The target is the ribonuclease VapC from Rhizobiaceae: MFLETSALVEYFIGGPDYERVARALDRRETPFCTSPTVLFEAATVLASKRSIPVQDAAALVHDLLAELNVEVLSATRDTASIAIDAFARYGKGRHPAKLNFGDCFSYAGARQSGLPLLYVGGDFARTDLA

The starting binder is a nanobody of 115 residues: EVQLVESGGGLVQAGESLRLSCAASGSISRIFYMGWYRQPPGKQREGVAAILLRDEIRYAESVKGRFAISKANAKNTVYLQMNSLRPEDTAVYYCKVWEPRGEYWGQGTQVTVSS

A model of the two together, with the target as the first chain:
């Protein structure tokens, strides 16, 4: 599974989908990956929501990724091209999915890995990665 | 339900030491963050020390070398050893625990350092 920011934040903060996300992460036979933009976005959201230094939030994200043996994929020129195509098709102001910068790079990472996207919320539900 | 009980505060002279304890009761599945915050008189609450997910330890610059955080896993207890206390360390000290179901704060314990 490609771990999307919304899924990581749900796991750390707790919410209506926590149990579903926790069960998905507990399937240790499943390969996990994510992207550098997810790392950045998760750390900044957690720092804000828990009023902690961003470096402490980043350490927590790194610790979870290490525990789950998550591969962090490189962002390349091809990654950016796919993210631009995702924005053209599903972007905020263009489509009901309203994908933002981070969403488009999560979309690109999932496409490049060929793995299913683990997410919460409605944005990706309106894309071909649902 | 998770409850946090702080102890160990009090009035001390500058240069002396205190040890704070925070015991977590109730069922805790997974701890992401255990730490200490303080609120000096008339100021905002600030972070002091923390233990993160893989036992990584963080300190505020103002307390590095003087304070030491530790934990007792079997007791779900976090400690703050405060050495070489200064009047500016005067504050209400709070412990904080963050786990998947939420974040929890203790009621606070007063530390007063007189010159």

The site is mostly helical. On the target, Tyr11, Phe12, Tyr18, Leu46, Ile52, Leu60 and Leu64 offer aromatic and aliphatic surface, Arg50 brings a positive charge, and Asp56, Asp63 and Glu67 form an acidic stripe along one helix. The nanobody's first binding loop, CDR1, meets target Tyr11, Phe12 and Ile52; CDR2 faces the acidic helix; and CDR3 reaches target Phe12, Tyr18 and Arg50. Numbering is sequential along each chain and follows no antibody scheme.

All structures and outcomes here are computed predictions, untested by experiment. Each mutant is made from and compared with the working design, the best so far. Residues belong to the binder unless assigned to the target.

The mutant combining Tyr33 to Gln, Leu53 to Asn and Arg58 to Lys is dropped, as it is predicted to bind far worse. The original residues rest against target Ile52, Asp63 and Leu64 and form a salt bridge with target Asp56. The mutant has no reliable placement, and the loss cannot be assigned to one mutation.

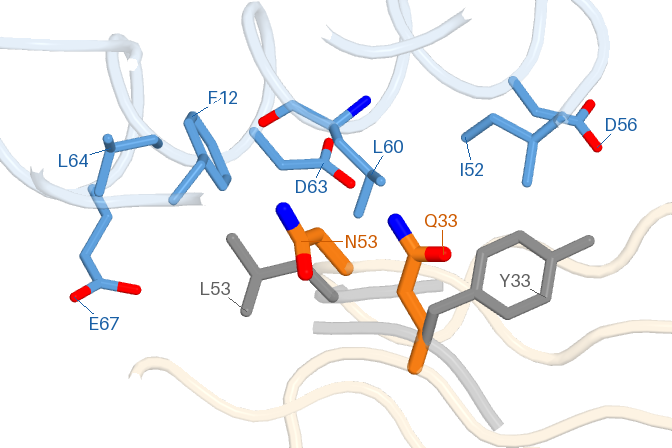
Leu53 to Asn and Tyr33 to Gln are laid onto the earlier pose, with old side chains gray, new ones orange, and target residues, including Ile52, Asp63 and Leu64, blue. In every panel, a dashed line is a polar contact in that particular model; the text goes by what most predictions agree on, which may be fewer bonds.

Changing Arg54 to Lys, Lys96 to Gln and Glu99 to Leu appears to impair predicted binding severely. Beforehand, Arg54 lies against target Asp63, Lys96 hydrogen-bonds to the backbone of target Arg50, and Glu99 grazes target Phe12. Disturbing the backbone bond may contribute, but the new complex is too uncertain to tell.

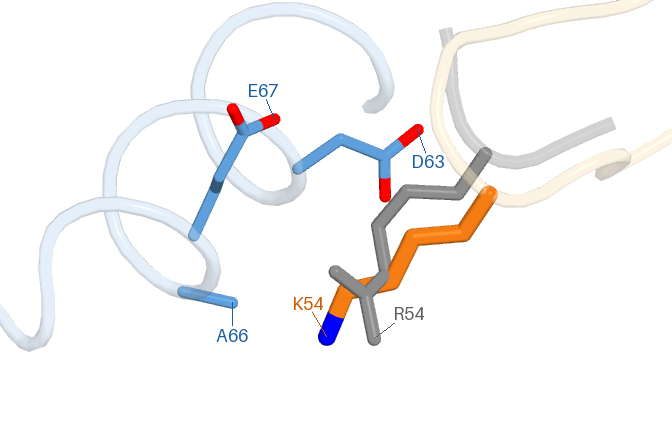
Arg54 to Lys is shown beside target Asp63, Ala66 and Glu67.

With Tyr33 to Lys alone, predicted binding goes down sharply. Tyrosine covers target Ile52, whereas the lysine mutant finds no settled position. A flexible, charged chain is probably a poor substitute for a ring on this hydrophobic surface.

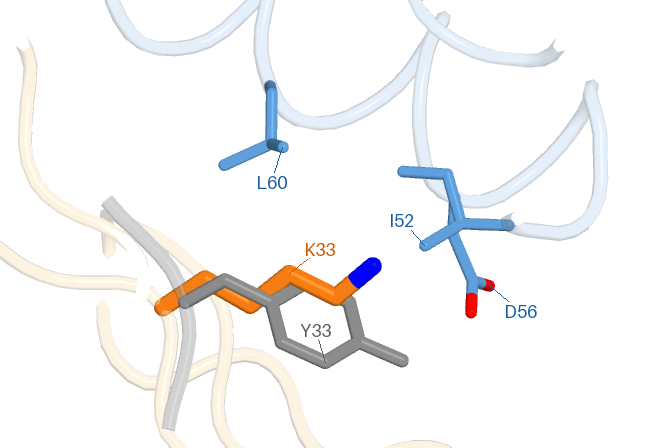
Tyr33 to Lys is overlaid on the earlier pose near target Ile52, Asp56 and Leu60.

Checked in silico, Glu56 to Arg looks like an upgrade. Glutamate holds a negative charge close to target Asp63; arginine forms a salt bridge with that residue and also leans on target Ala59. Turning repulsion into attraction is the likely benefit, and this mutant becomes the working design.

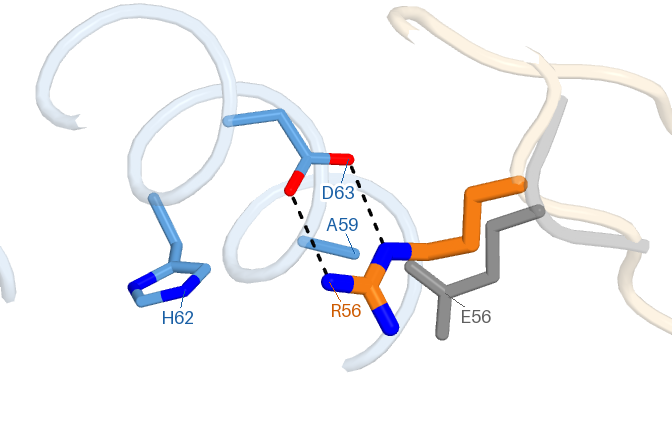
Glu56 to Arg is shown with target Ala59, His62 and Asp63.

The Leu53 to Val mutant is discarded, with far weaker predicted binding. Leucine now nestles against target Leu60 and Leu64, and valine yields no dependable complex. Although both are hydrophobic, valine is shorter and branches next to the backbone, so it may lack reach or alter the loop's shape.

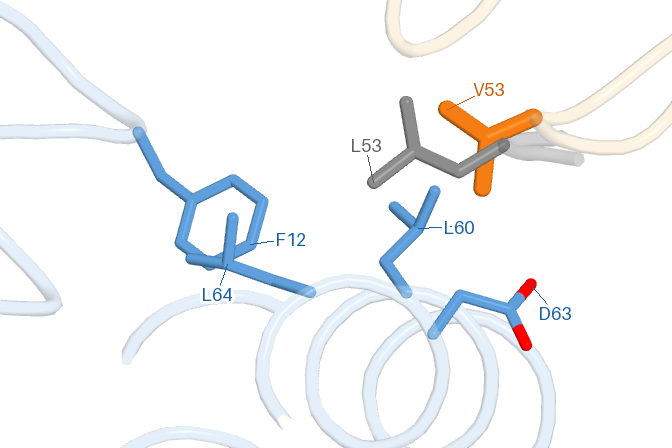
Leu53 to Val is shown among target Phe12, Leu60, Asp63 and Leu64.

Together, Ile28 to Leu, Trp98 to Ala and Pro100 to Gly appear to improve predicted binding, and all three enter the working design. Position 28 has no persistent contact in either form. Trp98 hydrogen-bonds to the backbone of target Phe12 and presses on target Phe12, Leu46, Arg50 and Leu60; alanine keeps only the Arg50 contact. Pro100 meets target Tyr18 and shares a backbone hydrogen bond with target Gly14, whereas the glycine backbone bonds to target Arg50.

The neighbours adjust as well. Phe32 leaves target Tyr11 and gains target Leu46 and Arg50, while Arg30 exchanges its bonds to target Tyr11 and Glu67 for contact with target Tyr18. Phe32 may be taking over surface vacated by tryptophan, though this comparison cannot divide the credit.

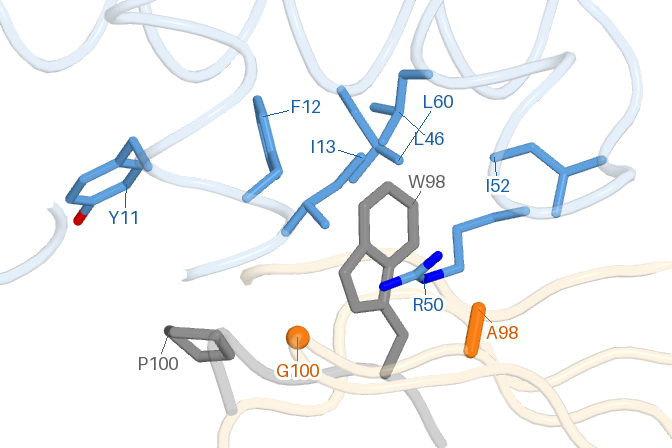
Trp98 to Ala and Pro100 to Gly are shown near target Phe12, Leu46, Arg50 and Leu60.

On changing Gly100 to Asp, Arg101 to Thr and Gly102 to Ser, computed binding falls steeply. The backbone bond from position 100 to target Arg50 survives, and the other positions still only skim the target. The contacts do not explain the loss, though the loop may need the conformational freedom of glycine.

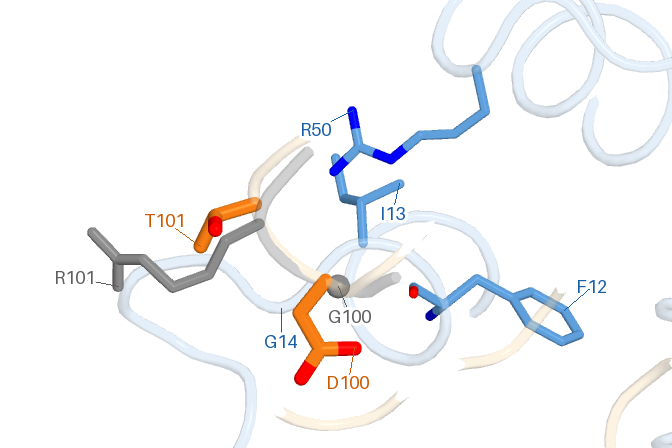
Gly100 to Asp and Arg101 to Thr are shown with target Phe12, Ile13, Gly14 and Arg50.

In the computed comparison, Arg30 to Tyr looks like a large downgrade. Arginine lies along target Tyr18, but tyrosine loses that contact and merely brushes target Phe12. A rigid ring may be unable to follow the path of a long, flexible side chain.

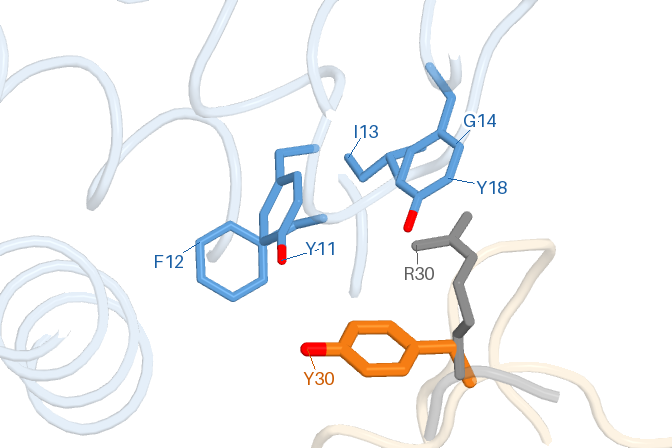
Arg30 to Tyr is shown near target Tyr11, Phe12 and Tyr18.

The Gly100 to Pro mutant is set aside, since it is predicted to bind worse. Proline keeps the backbone bond to target Arg50 and regains the one to target Gly14, but Arg30 loses target Tyr18 and Ala98 loses target Arg50. This reversal isolates a benefit of glycine in the working design, perhaps because its flexibility lets other residues settle.

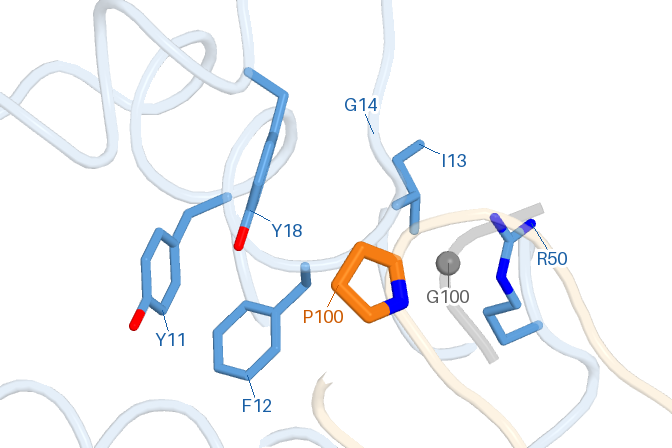
Gly100 to Pro is shown with target Gly14, Tyr18 and Arg50.

The combination of Phe32 to Leu, Arg54 to Ala and Arg56 to Tyr appears to weaken modelled binding greatly. Phe32 sits against target Phe12, Leu46, Arg50 and Leu60, while Arg54 and Arg56 pair with target Glu67 and Asp63, respectively. No trustworthy arrangement emerges for the mutant; the missing ring, the missing charges or both could be responsible.

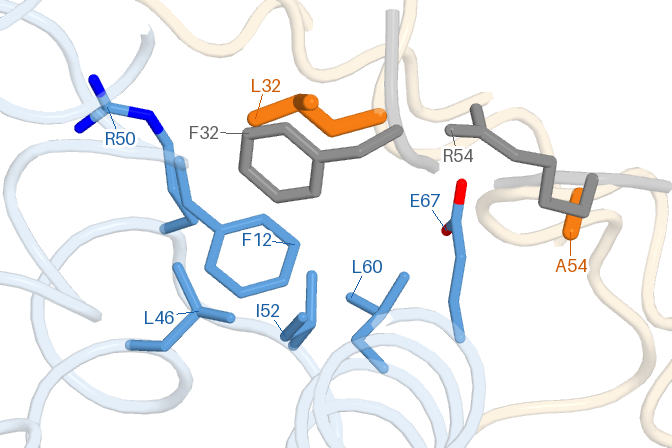
Phe32 to Leu and Arg54 to Ala are overlaid on the earlier pose near target Phe12, Leu46, Leu60 and Glu67.

For Arg58 to Tyr, predicted binding goes far down. Arginine runs alongside target Gln55 and Asp56, forming a salt bridge with the latter. Neutral tyrosine cannot supply that pairing, which may be why the mutant's placement is uncertain.

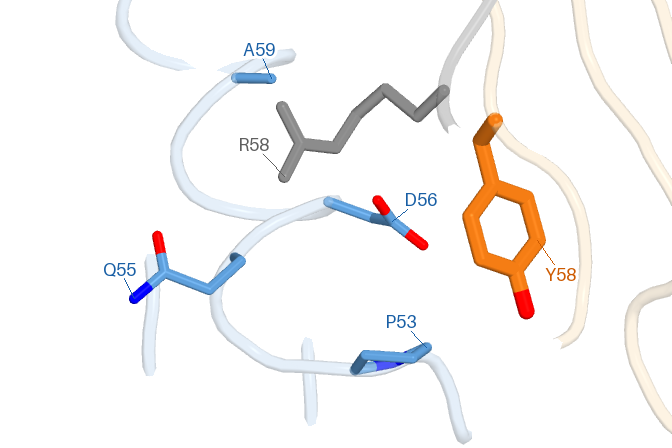
Arg58 to Tyr is shown beside target Pro53, Gln55, Asp56 and Ala59.

Modelled together, Arg30 to Lys, Leu53 to Lys and Arg101 to Tyr look like neither gain nor loss, so the working design stands. Lys30 preserves the contact with target Tyr18. Leu53 by now only grazes target Phe12 and Leu60, and lysine is similarly loose against target Leu60 and Asp63. Tyr101 rests on target Gly14, replacing faint contacts with target Ile13 and Arg50. The mutations may each be harmless, or their effects may cancel.

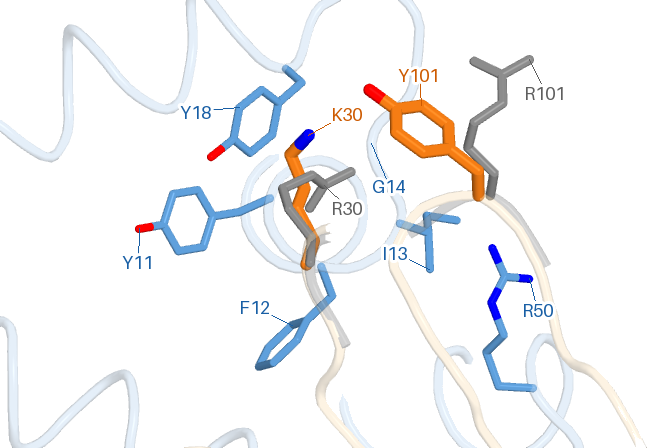
Arg30 to Lys and Arg101 to Tyr are shown near target Ile13, Gly14, Tyr18 and Arg50.

The Ala98 to Arg mutant is rejected, with much poorer predicted binding. Alanine tucks against target Arg50, and arginine leaves the complex ill defined. Since bulky tryptophan fits here in the starting design, repulsion between positive charges is a likelier cause than size alone.

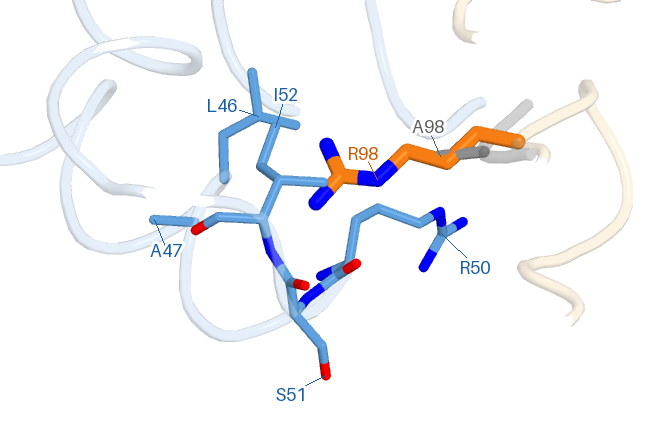
Ala98 to Arg is laid onto the earlier pose beside target Leu46, Arg50 and Ile52.

Tyr33 to Trp appears to strengthen predicted binding and joins the working design. Tryptophan retains the contacts that tyrosine now makes with target Ile52, Pro53 and Asp56, and adds a hydrogen bond to that aspartate. Its indole plausibly suits this boundary between nonpolar and acidic surface by combining a broad face with an NH donor.

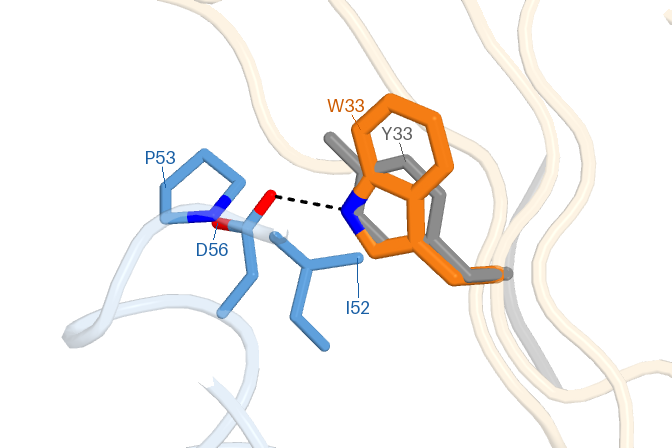
Tyr33 to Trp is shown against target Ile52, Pro53 and Asp56.

With Arg58 to Ile, expected binding drops heavily. Arginine's contact with target Gln55 and salt bridge to target Asp56 give way to an unresolved interface. Isoleucine is short and uncharged, and probably offers little to this polar patch.

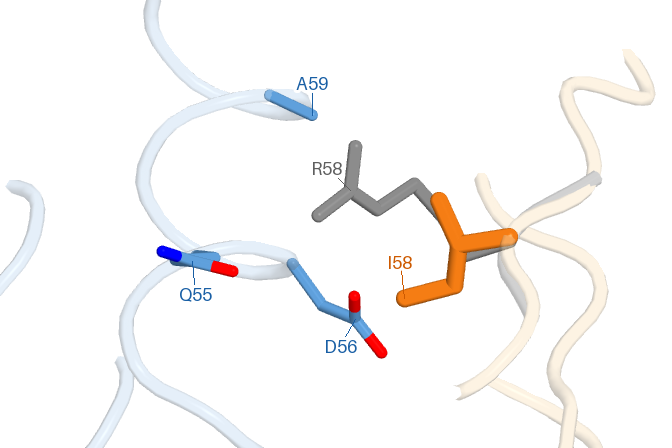
Arg58 to Ile is overlaid on the earlier pose near target Gln55, Asp56 and Ala59.

Assessed by computation, Leu53 to Ile, Arg56 to Thr and Glu99 to Tyr look like a major downgrade. In the working design, Leu53 touches target Leu60, Arg56 meets target Ala59 and pairs with target Asp63, and the Glu99 backbone bonds to target Arg50. The mutant cannot be placed with confidence. Loss of the salt bridge and valine-like branching at position 53 are both plausible causes, but neither is isolated.

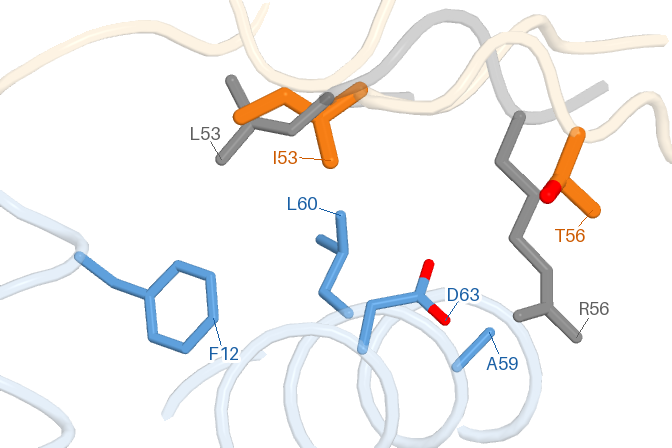
Leu53 to Ile and Arg56 to Thr are shown with target Phe12, Ala59, Leu60 and Asp63.

The Ala98 to Glu mutant is dropped, being predicted to bind far worse. Alanine's neighbour, target Arg50, might seem a natural partner for glutamate, yet no convincing complex forms. As both charges fare badly here, the cost of burying a charged group is a better general explanation than repulsion alone.

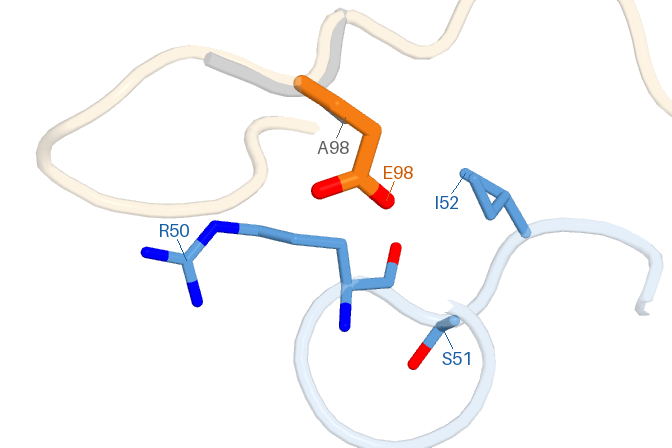
Ala98 to Glu is laid onto the earlier pose beside target Arg50, Ser51 and Ile52.

Arg58 to Lys appears to impair predicted binding greatly. Lysine keeps the charge that pairs with target Asp56, but the mutant has no well-defined binding position. Taken with tyrosine and isoleucine, this suggests that the patch at target Gln55 and Asp56 calls for arginine's reach and flat guanidinium group, and that charge is not enough.

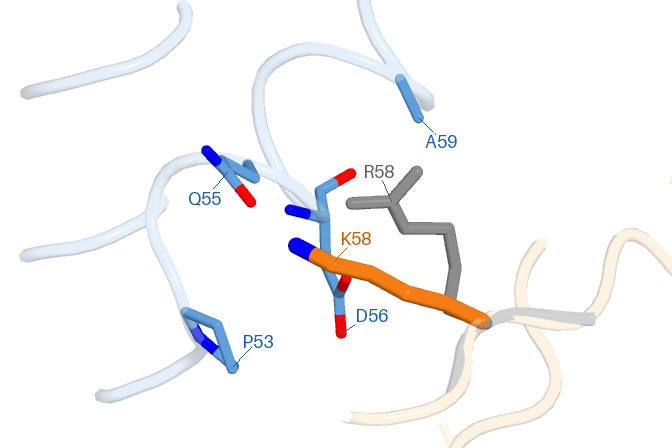
Arg58 to Lys is overlaid on the earlier pose near target Pro53, Gln55, Asp56 and Ala59.

The best design overall carries Ile28 to Leu, Tyr33 to Trp, Glu56 to Arg, Trp98 to Ala and Pro100 to Gly. Its interface is modelled with confidence, and it is predicted to bind far better than the starting nanobody.

Its sequence is: EVQLVESGGGLVQAGESLRLSCAASGSLSRIFWMGWYRQPPGKQREGVAAILLRDRIRYAESVKGRFAISKANAKNTVYLQMNSLRPEDTAVYYCKVAEGRGEYWGQGTQVTVSS

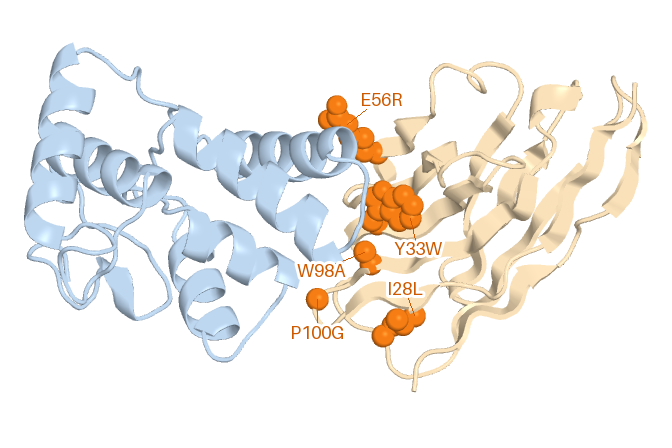
The final complex is shown with the target pale blue, the binder pale orange, and side chains that differ from the start as orange spheres.

Against this target, the predictions favor aromatic residues in CDR1 and positive charge in CDR2. Phe32 covers target Phe12, Leu46, Arg50 and Leu60, although it is never varied alone. Position 33 does best with tryptophan, which spans target Ile52 and Pro53 while bonding to target Asp56. Arg54, Arg56 and Arg58 follow the acidic helix, pairing with target Glu67, Asp63 and Asp56, respectively; single mutations support the choice of arginine at 56 and 58.

Around target Arg50 and Ser51, the predictions favor an uncharged residue such as alanine at 98 and glycine at 100. Hydrogen bonds here come from the backbones of Glu99 and Gly100, together with Lys96, Glu103 and framework Tyr37. Position 30 appears to suit a long, flexible, positive side chain against target Tyr18, and leucine serves at 53 against target Leu60.

The choices to avoid, on the same computed evidence, are tyrosine at 30, lysine at 33, valine at 53, an acid at 56, either charge at 98, proline at 100, and replacement of Arg58, even by lysine.